User: The target is shikimate kinase from Bacillaceae: MNDRIYLTGFMGSGKTTVGQALGKALGYQVIDTDQWIEEDQQKKIKEIFNEGGEKLFRSLETAALRELTQKKAVITTGGGIILKEENRQIMKGSGTVIFLDCAIEEVIRRTSNDDSRPLLKEKSKGDIQSMYEDRLPLYKEADIHLDTTGRSILEIVAELKSAMLK
The starting nanobody is: QVQLVESGGGLVQAGGSLRLSCAASGSSIEYSTMGWYRQAPGKQREVVATSYSDGTTKYADSVKGRFTISRDNDKNTVDLQMNNLKPEDTADYYCRAIADTGRDDFDLYWGQGTQVTVSS

This is the structural model for those sequences.
């Protein structure tokens, strides 16, 4: 089993919750790339975007991934980390990449009820779906694909552990 | 902030062609989901064509084979080539960008629109 286990997936796919549960099940620390970047930069991601835009943020994701190749961890990633080819290559070259997939209808339902993400409540279903469709081929480059729709965290973690042992 | 400016609209006879252009400024469109939309008088705004960040595309059934969306990341533009135009293509045409803002969130940006009129 690899020392780095990367969780990728679209918003609302449960990466954070699954990541915490998987880390506990494996005895791995859990590291979130967005949180890592904010702590390293001493800035919120919003401020980073305001100062240098998306190009700056994607380069900081790459820098974070390079530092994380030295850790034994479950690594939860931002939904856009797969957009840059170099990021995909680092993850595939240094660990196991897991795509947590969830039906877009369920993602929309979950994000509509999530008070911690109020801006997603105001986005149209069509906008969210277009963004998902844009990213799906890149997520599918992962080593392991798991449909999380309608499954408990316990079921998801058990299946992931089984898949990584093969 | 991303700003989008459309151009290329006008009056054209049925069977003719127009090329719409969307110039983006304020940020790169390289990783953005880009689209062209239209709104005919008295109708709801509808998607016409989508340009995904990997260069692949999707079209509404009503325009397949006639319209081509293309992006140029170096010029920061997204164009819509419209061929074999029909009166029912008459509408205001809008460029839209979806831009990732991190923390599993995104912003939407719309242009002001450019008018296309197709006469019979």
């Amino acid at each position: 089993m690899n020392d780095r286990i990367y969780l990728t997936g679209f918003m609302g796919s449960g990466k954070t919750t699954v990541g915490q549960a998987l880390g506990k099940a494996l005895g791995y620390q859990v590291i979130d790339t967005d949180q890592w970047i904010e702590e390293d930069q001493q800035k919120k991601i919003k401020e980073i975007f305001n100062e240098g835009g998306e190009k700056l943020f994607r380069s900081l994701e790459t820098a974070a991934l390079r530092e994380l190749t030295q850790k034994k961890a479950v690594i939860t990633t931002g939904g856009g980390i797969i957009l840059k080819e170099e990021n995909r290559q680092i993850m595939k070259g240094s660990g196991t990449v897991i795509f947590l997939d969830c039906a877009i209808e369920e993602v929309i339902r979950r994000t509509s009820n999530d008070d911690s993400r109020p801006l997603l409540k105001e986005k149209s279903k069509g906008d969210i779906q277009s963004m998902y469709e844009d990213r799906l081929p890149l997520y599918k480059e992962a080593d392991i694909h798991l449909d999380t729709t309608g499954r408990s965290i316990l079921e998801i973690v058990a299946e992931l552990k089984s898949a990584m042992l093969k | 902030q991303v700003q989008l400016v459309e151009s290329g609209g006008g009056l054209v006879q049925a069977g003719g062609s127009l090329r719409l252009s969307c110039a983006a400024s304020g940020s790169s469109i390289e990783y953005s989901t880009m689209g062209w939309y239209r709104q005919a008088p008295g109708k709801q705004r509808e998607v016409v064509a989508t340009s995904y960040s990997d260069g692949t595309t999707k079209y509404a059934d009503s325009v397949k084979g006639r319209f081509t969306i293309s992006r140029d990341n170096d010029k920061n533009t997204v164009d819509l080539q419209m061929n074999n135009l029909k009166p029912e293509d008459t509408a205001d045409y809008y460029c839209r960008a979806i831009a990732d803002t991190g923390r599993d969130d995104f912003d939407l940006y719309w242009g002001q629109g450019t008018q296309v009129t197709v006469s019979s």
Where does it sit?

Expert: On a mostly helical surface, where the target's M11, I128 and M131 lie among charged residues such as R58, K123 and D134. CDR3 makes much of the contact. Numbering is sequential along each chain, not an antibody scheme. All structures and binding outcomes here are computed, not measured.

User: With the starting design as the reference, what does S28→D do? This CDR1 serine only grazes target K55.

Expert: Predicted binding is reduced. The aspartate stays just as marginal, forming no salt bridge with the lysine. CDR3 gains hydrogen bonds, so the contacts leave the loss unexplained.

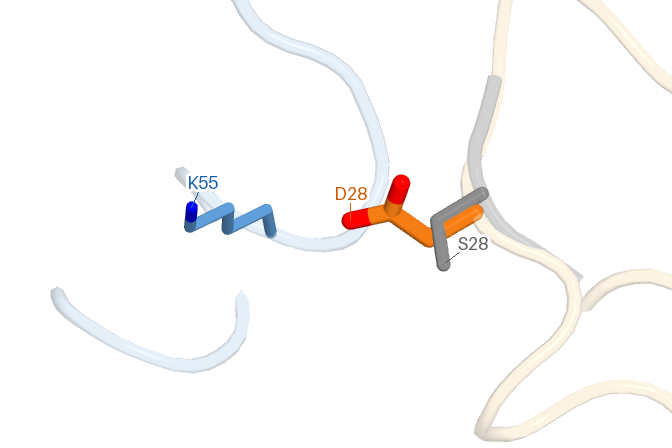
S28→D beside target K55, with the old side chain gray, the new one orange and target residues blue. Throughout, dashed lines are the polar contacts of just the one model drawn; the discussion ignores those that don't recur across predictions.

User: Y31→L? The CDR1 tyrosine rests against target E54, R58 and L83.

Expert: Predicted binding is greatly reduced, and the complex cannot be modelled with confidence. This arrangement may depend on the ring's broad surface, though there are no reliable contacts to check.

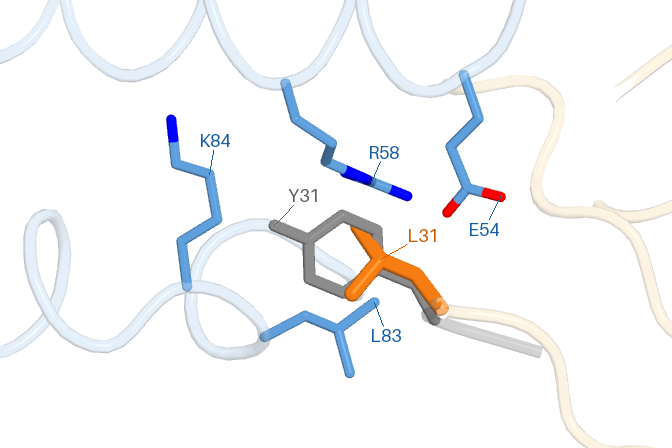
Y31→L with target E54, R58, L83 and K84.

User: K58→V/I98→S? The CDR2 lysine pairs with target E133, and the CDR3 isoleucine lies against target D127 and M131.

Expert: Predicted binding is greatly improved, and this becomes the reference. The nanobody shifts: V58 meets target P137, S98 keeps M131, binder Y31 moves to target K55, and binder Y52 reaches target L83. Smaller side chains may allow a better seating, but neither change can be credited alone.

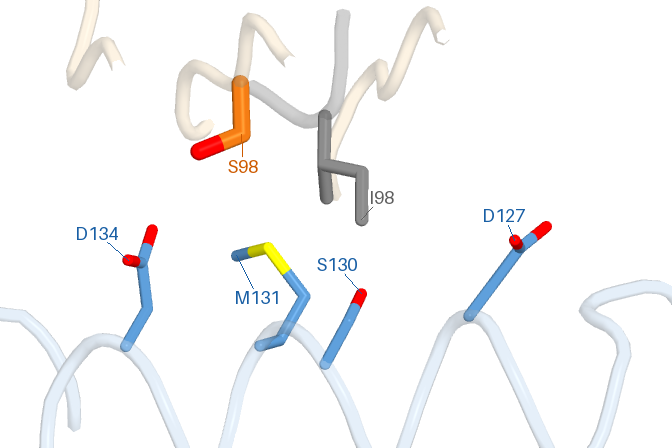
I98→S with target D127, S130, M131 and D134.

User: Y52→D? This CDR2 ring now touches target L83 and L138 and hydrogen-bonds to the backbone of D134.

Expert: That greatly reduces predicted binding. Aspartate hardly reaches L83 and loses the other contacts. A short, charged group is probably a poor cover for these leucines.

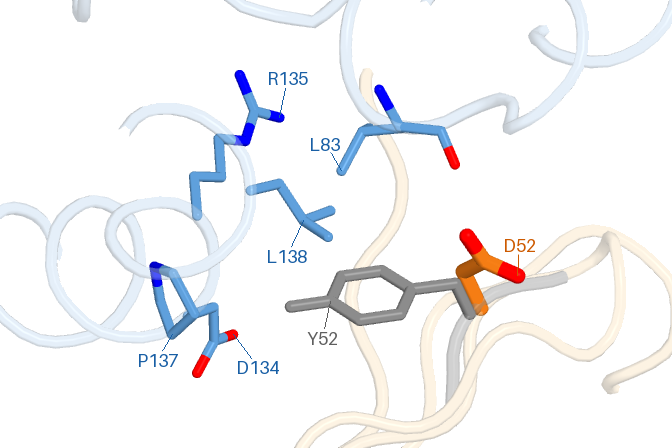
Y52→D with target L83, D134, R135, P137 and L138.

User: D105→W, in CDR3? The aspartate touches target L119 and forms a salt bridge with K123.

Expert: Predicted binding is sharply reduced. Tryptophan keeps L119 but gives up the bridge, and neighboring binder F106 loses target I128. The bulk may disturb the loop.

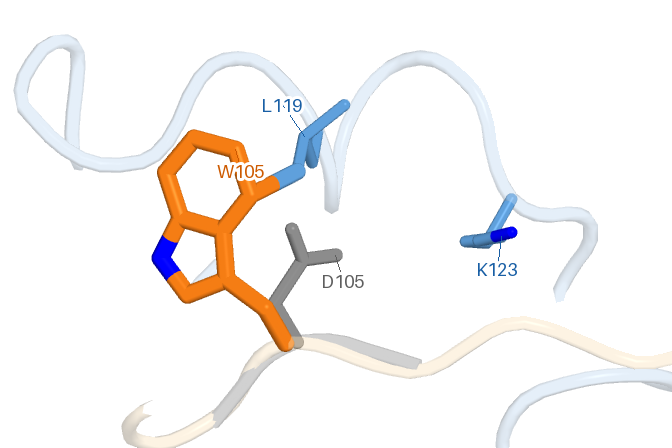
D105→W with target L119 and K123.

User: T56→D/D104→N? T56 in CDR2 brushes target E85, R88 and L138. D104 in CDR3 contacts target M11 and pairs with R117.

Expert: Predicted binding is essentially unchanged, so the reference stays. D56 gains a salt bridge to R88 but sits near the like-charged E85. N104 keeps touching M11 and R117 without the charge pair. Gains and losses may cancel.

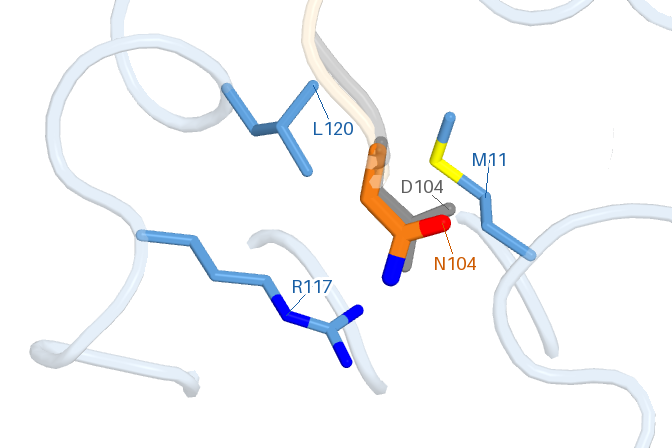
D104→N with target M11, R117 and L120.

User: What about T50→W? The CDR2 threonine hydrogen-bonds to target D134.

Expert: This leaves predicted binding about the same. The ring spreads over target E133, D134 and P137, while binder S98 picks up a hydrogen bond to D134. There seems to be room for bulk, but little reward.

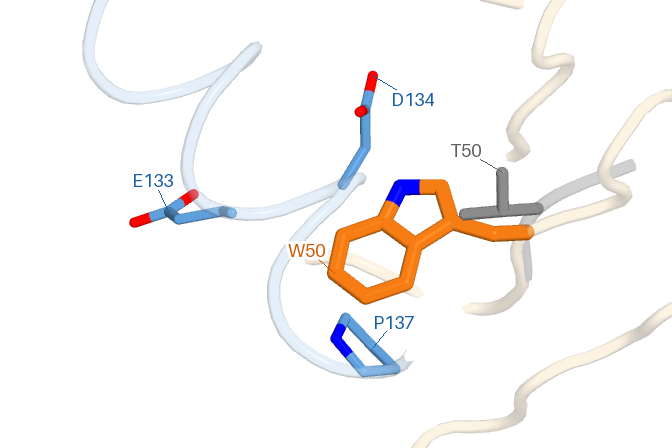
T50→W with target E133, D134 and P137.

User: D104→Y/D105→S? These aspartates pair with target R117 and K123 and touch M11 and L119, respectively.

Expert: Predicted binding is effectively unchanged. Y104 keeps its neighbors and hydrogen-bonds to R117, and S105 still touches L119. Neither salt bridge appears essential in this combination.

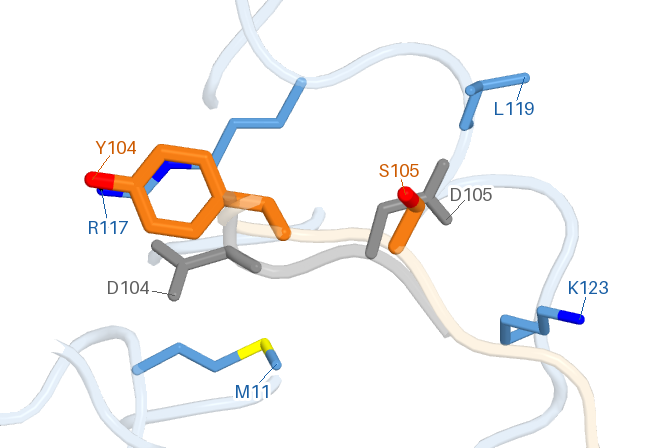
D104→Y/D105→S with target M11, R117, L119 and K123.

User: D100→G/D105→L? In CDR3, D100 bridges to target R58 and R135, touches F49 and bonds through its backbone to E54. D105 contacts target L119 and K123.

Expert: Predicted binding is reduced by a wide margin. Glycine retains only the backbone bond, and leucine finds no stable partner. Leaving the arginines unpaired is a plausible cost, though leucine may share the blame.

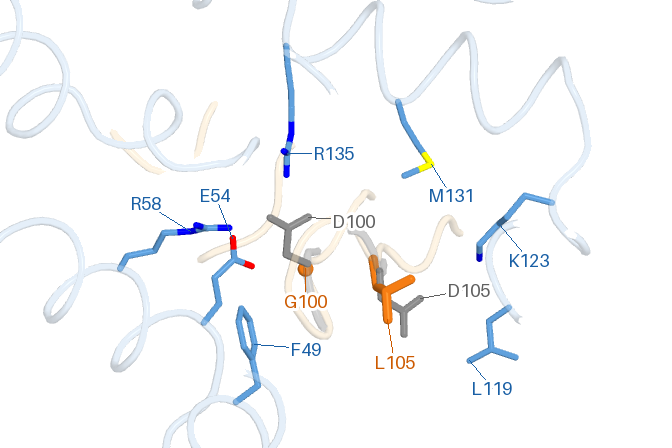
D100→G/D105→L with target F49, E54, R58, L119, K123 and R135.

User: T101→W/D105→V? T101 in CDR3 skims target F49, while D105 has its L119 and K123 contacts.

Expert: Predicted binding is greatly reduced, with no reliable placement of the nanobody. A large ring and a branched hydrophobic residue might distort the loop, but their effects cannot be separated.

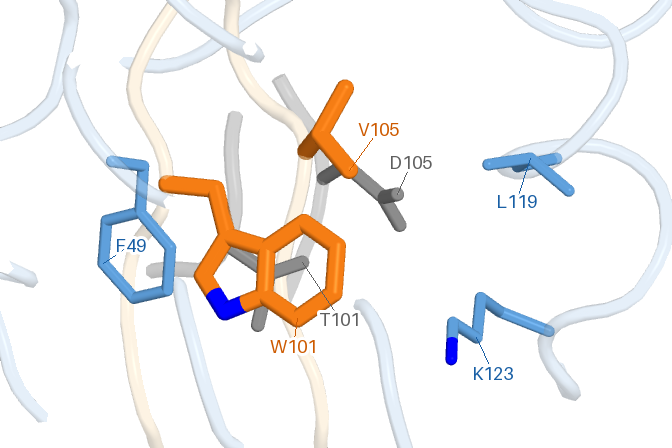
T101→W/D105→V with target F49, L119 and K123.

User: T50→R, replacing the threonine that bonds to target D134?

Expert: Predicted binding stays roughly unchanged. Arginine forms a salt bridge with D134 and bonds to the target's E133 backbone, but binder Y52 loses target L83. As with tryptophan, extra contacts here bring no net gain.

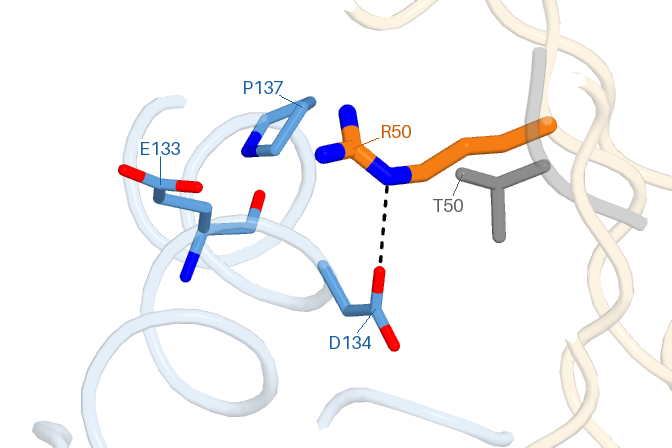
T50→R with target E133, D134 and P137.

User: Y31→D? The tyrosine now lies against target K55 and hydrogen-bonds to it.

Expert: Predicted binding is improved, making this the reference. D31 still touches K55, and framework W110 gains a hydrogen bond to target D127. Negative charge may suit the lysine, although no salt bridge appears. The leucine change came before the shift, when the ring had different partners.

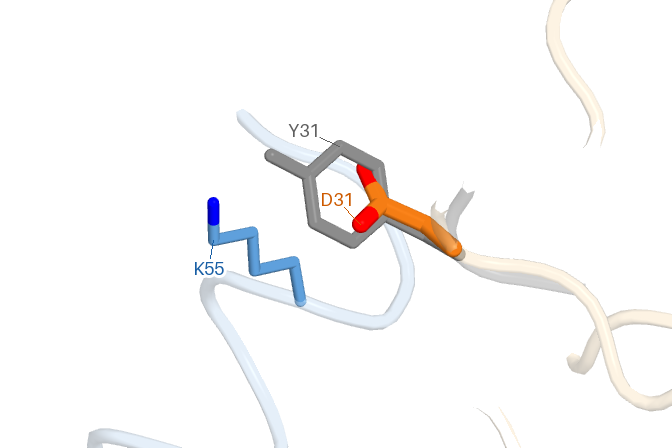
Y31→D with target K55.

User: A99→P? This CDR3 alanine makes only glancing contact with target E54.

Expert: The result is greatly reduced predicted binding. Proline is equally peripheral, but binder R96 loses its bond to the target's S130 backbone, binder F106 loses target I128, and W110 loses D127. Proline's rigid backbone probably reshapes the loop.

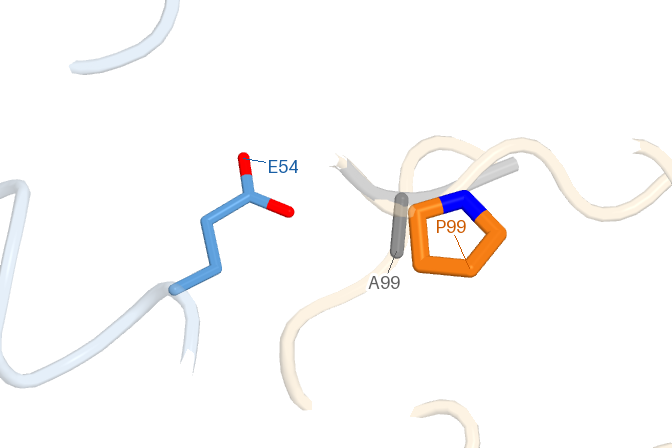
A99→P with target E54.

User: T101→E? The threonine's backbone now hydrogen-bonds to target K46.

Expert: Predicted binding is reduced. The backbone bond survives, and glutamate adds no salt bridge. The contacts offer no clear explanation.

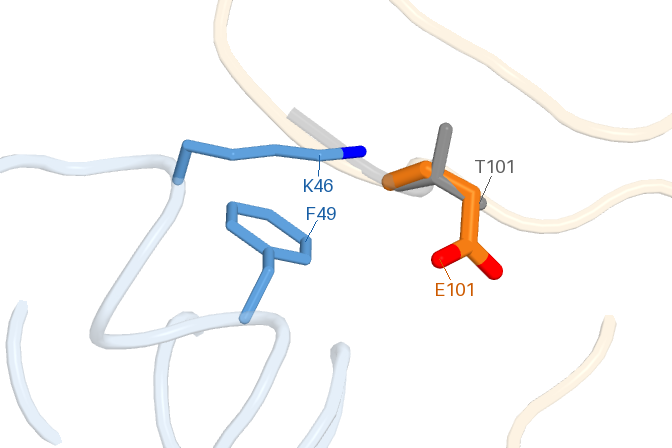
T101→E with target K46 and F49.

User: R96→M/D105→R? R96 in CDR3 hydrogen-bonds to target S130 and pairs with D134. D105 now pairs with target K46 and touches L119.

Expert: Together they reduce predicted binding. M96 scarcely meets D134, and R105 keeps only L119. Both salt bridges vanish and a positive charge arrives near target lysines, so either change could be responsible.

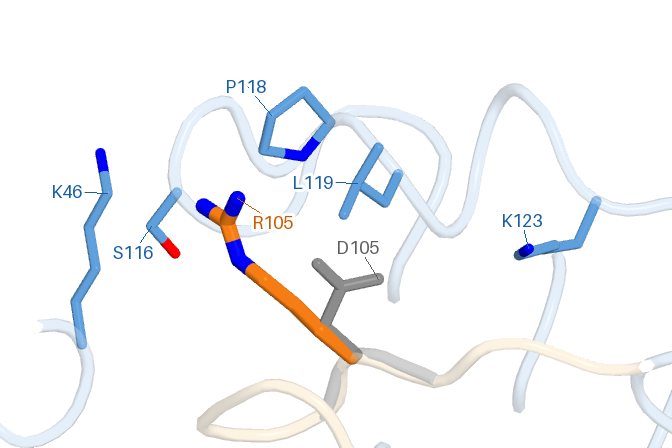
D105→R with target K46, S116, P118, L119 and K123.

User: F106→V? This CDR3 ring nestles among target M11, K123, D127, I128 and M131, with a backbone bond to K123.

Expert: Predicted binding is reduced here too. Valine keeps the backbone bond and M131 but loses the rest, suggesting it is too small to fill the pocket.

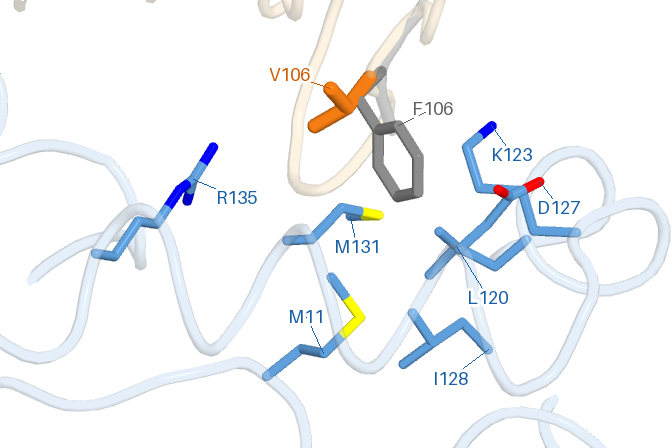
F106→V with target M11, L120, K123, D127, I128 and M131.

User: T33→A/F106→L? T33 in CDR1 lightly touches target L83 and D134, and F106 fills that pocket.

Expert: Predicted binding is greatly reduced, and no trustworthy arrangement emerges. Losing the ring may hurt, as it seems to with valine, but alanine's part is unknown.

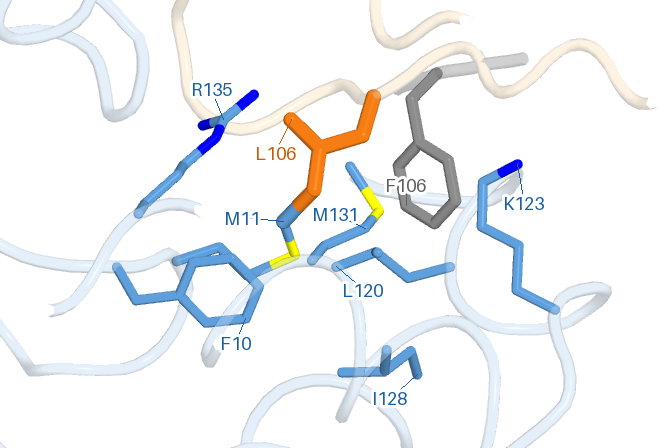
F106→L with target F10, M11, L120, K123, I128 and M131.

User: Which design is best overall?

Expert: The one carrying Y31→D/K58→V/I98→S. Its predicted binding is greatly improved over the start, and its interface is modelled with confidence.

Its sequence is: QVQLVESGGGLVQAGGSLRLSCAASGSSIEDSTMGWYRQAPGKQREVVATSYSDGTTVYADSVKGRFTISRDNDKNTVDLQMNNLKPEDTADYYCRASADTGRDDFDLYWGQGTQVTVSS

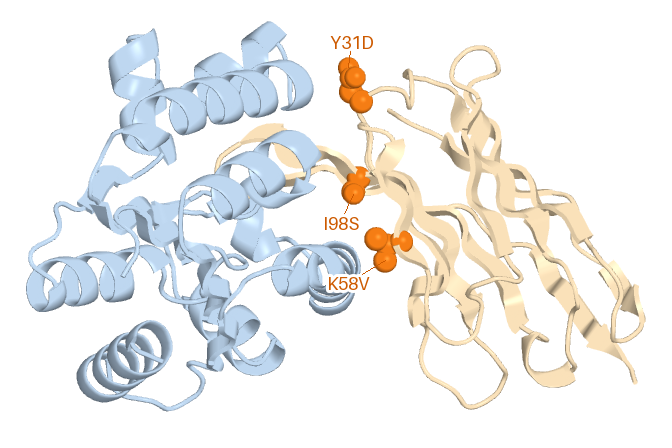
The final complex, with the target pale blue, the binder pale orange and side chains that differ from the start as orange spheres.

User: So what does this target want from a binder?

Expert: The predictions favor aromatic side chains at binder 106, among target M11, I128 and M131, and at binder 52, over target L83 and L138. They also favor keeping binder D100 against target R58 and R135, and binder R96 against target S130 and D134, though both are changed only alongside position 105.

Valine at binder 58 and serine at 98 are favored as a pair, and in the resulting arrangement so is aspartate at 31, beside target K55. Binder 50 and 104 accept varied side chains without net gain. Binder 105 seems best kept small and polar, since every design with a bulky, hydrophobic or positive residue there fares worse.

The predictions argue against proline at binder 99, acidic residues at 28, 52 or 101, and shrinking the ring at 106.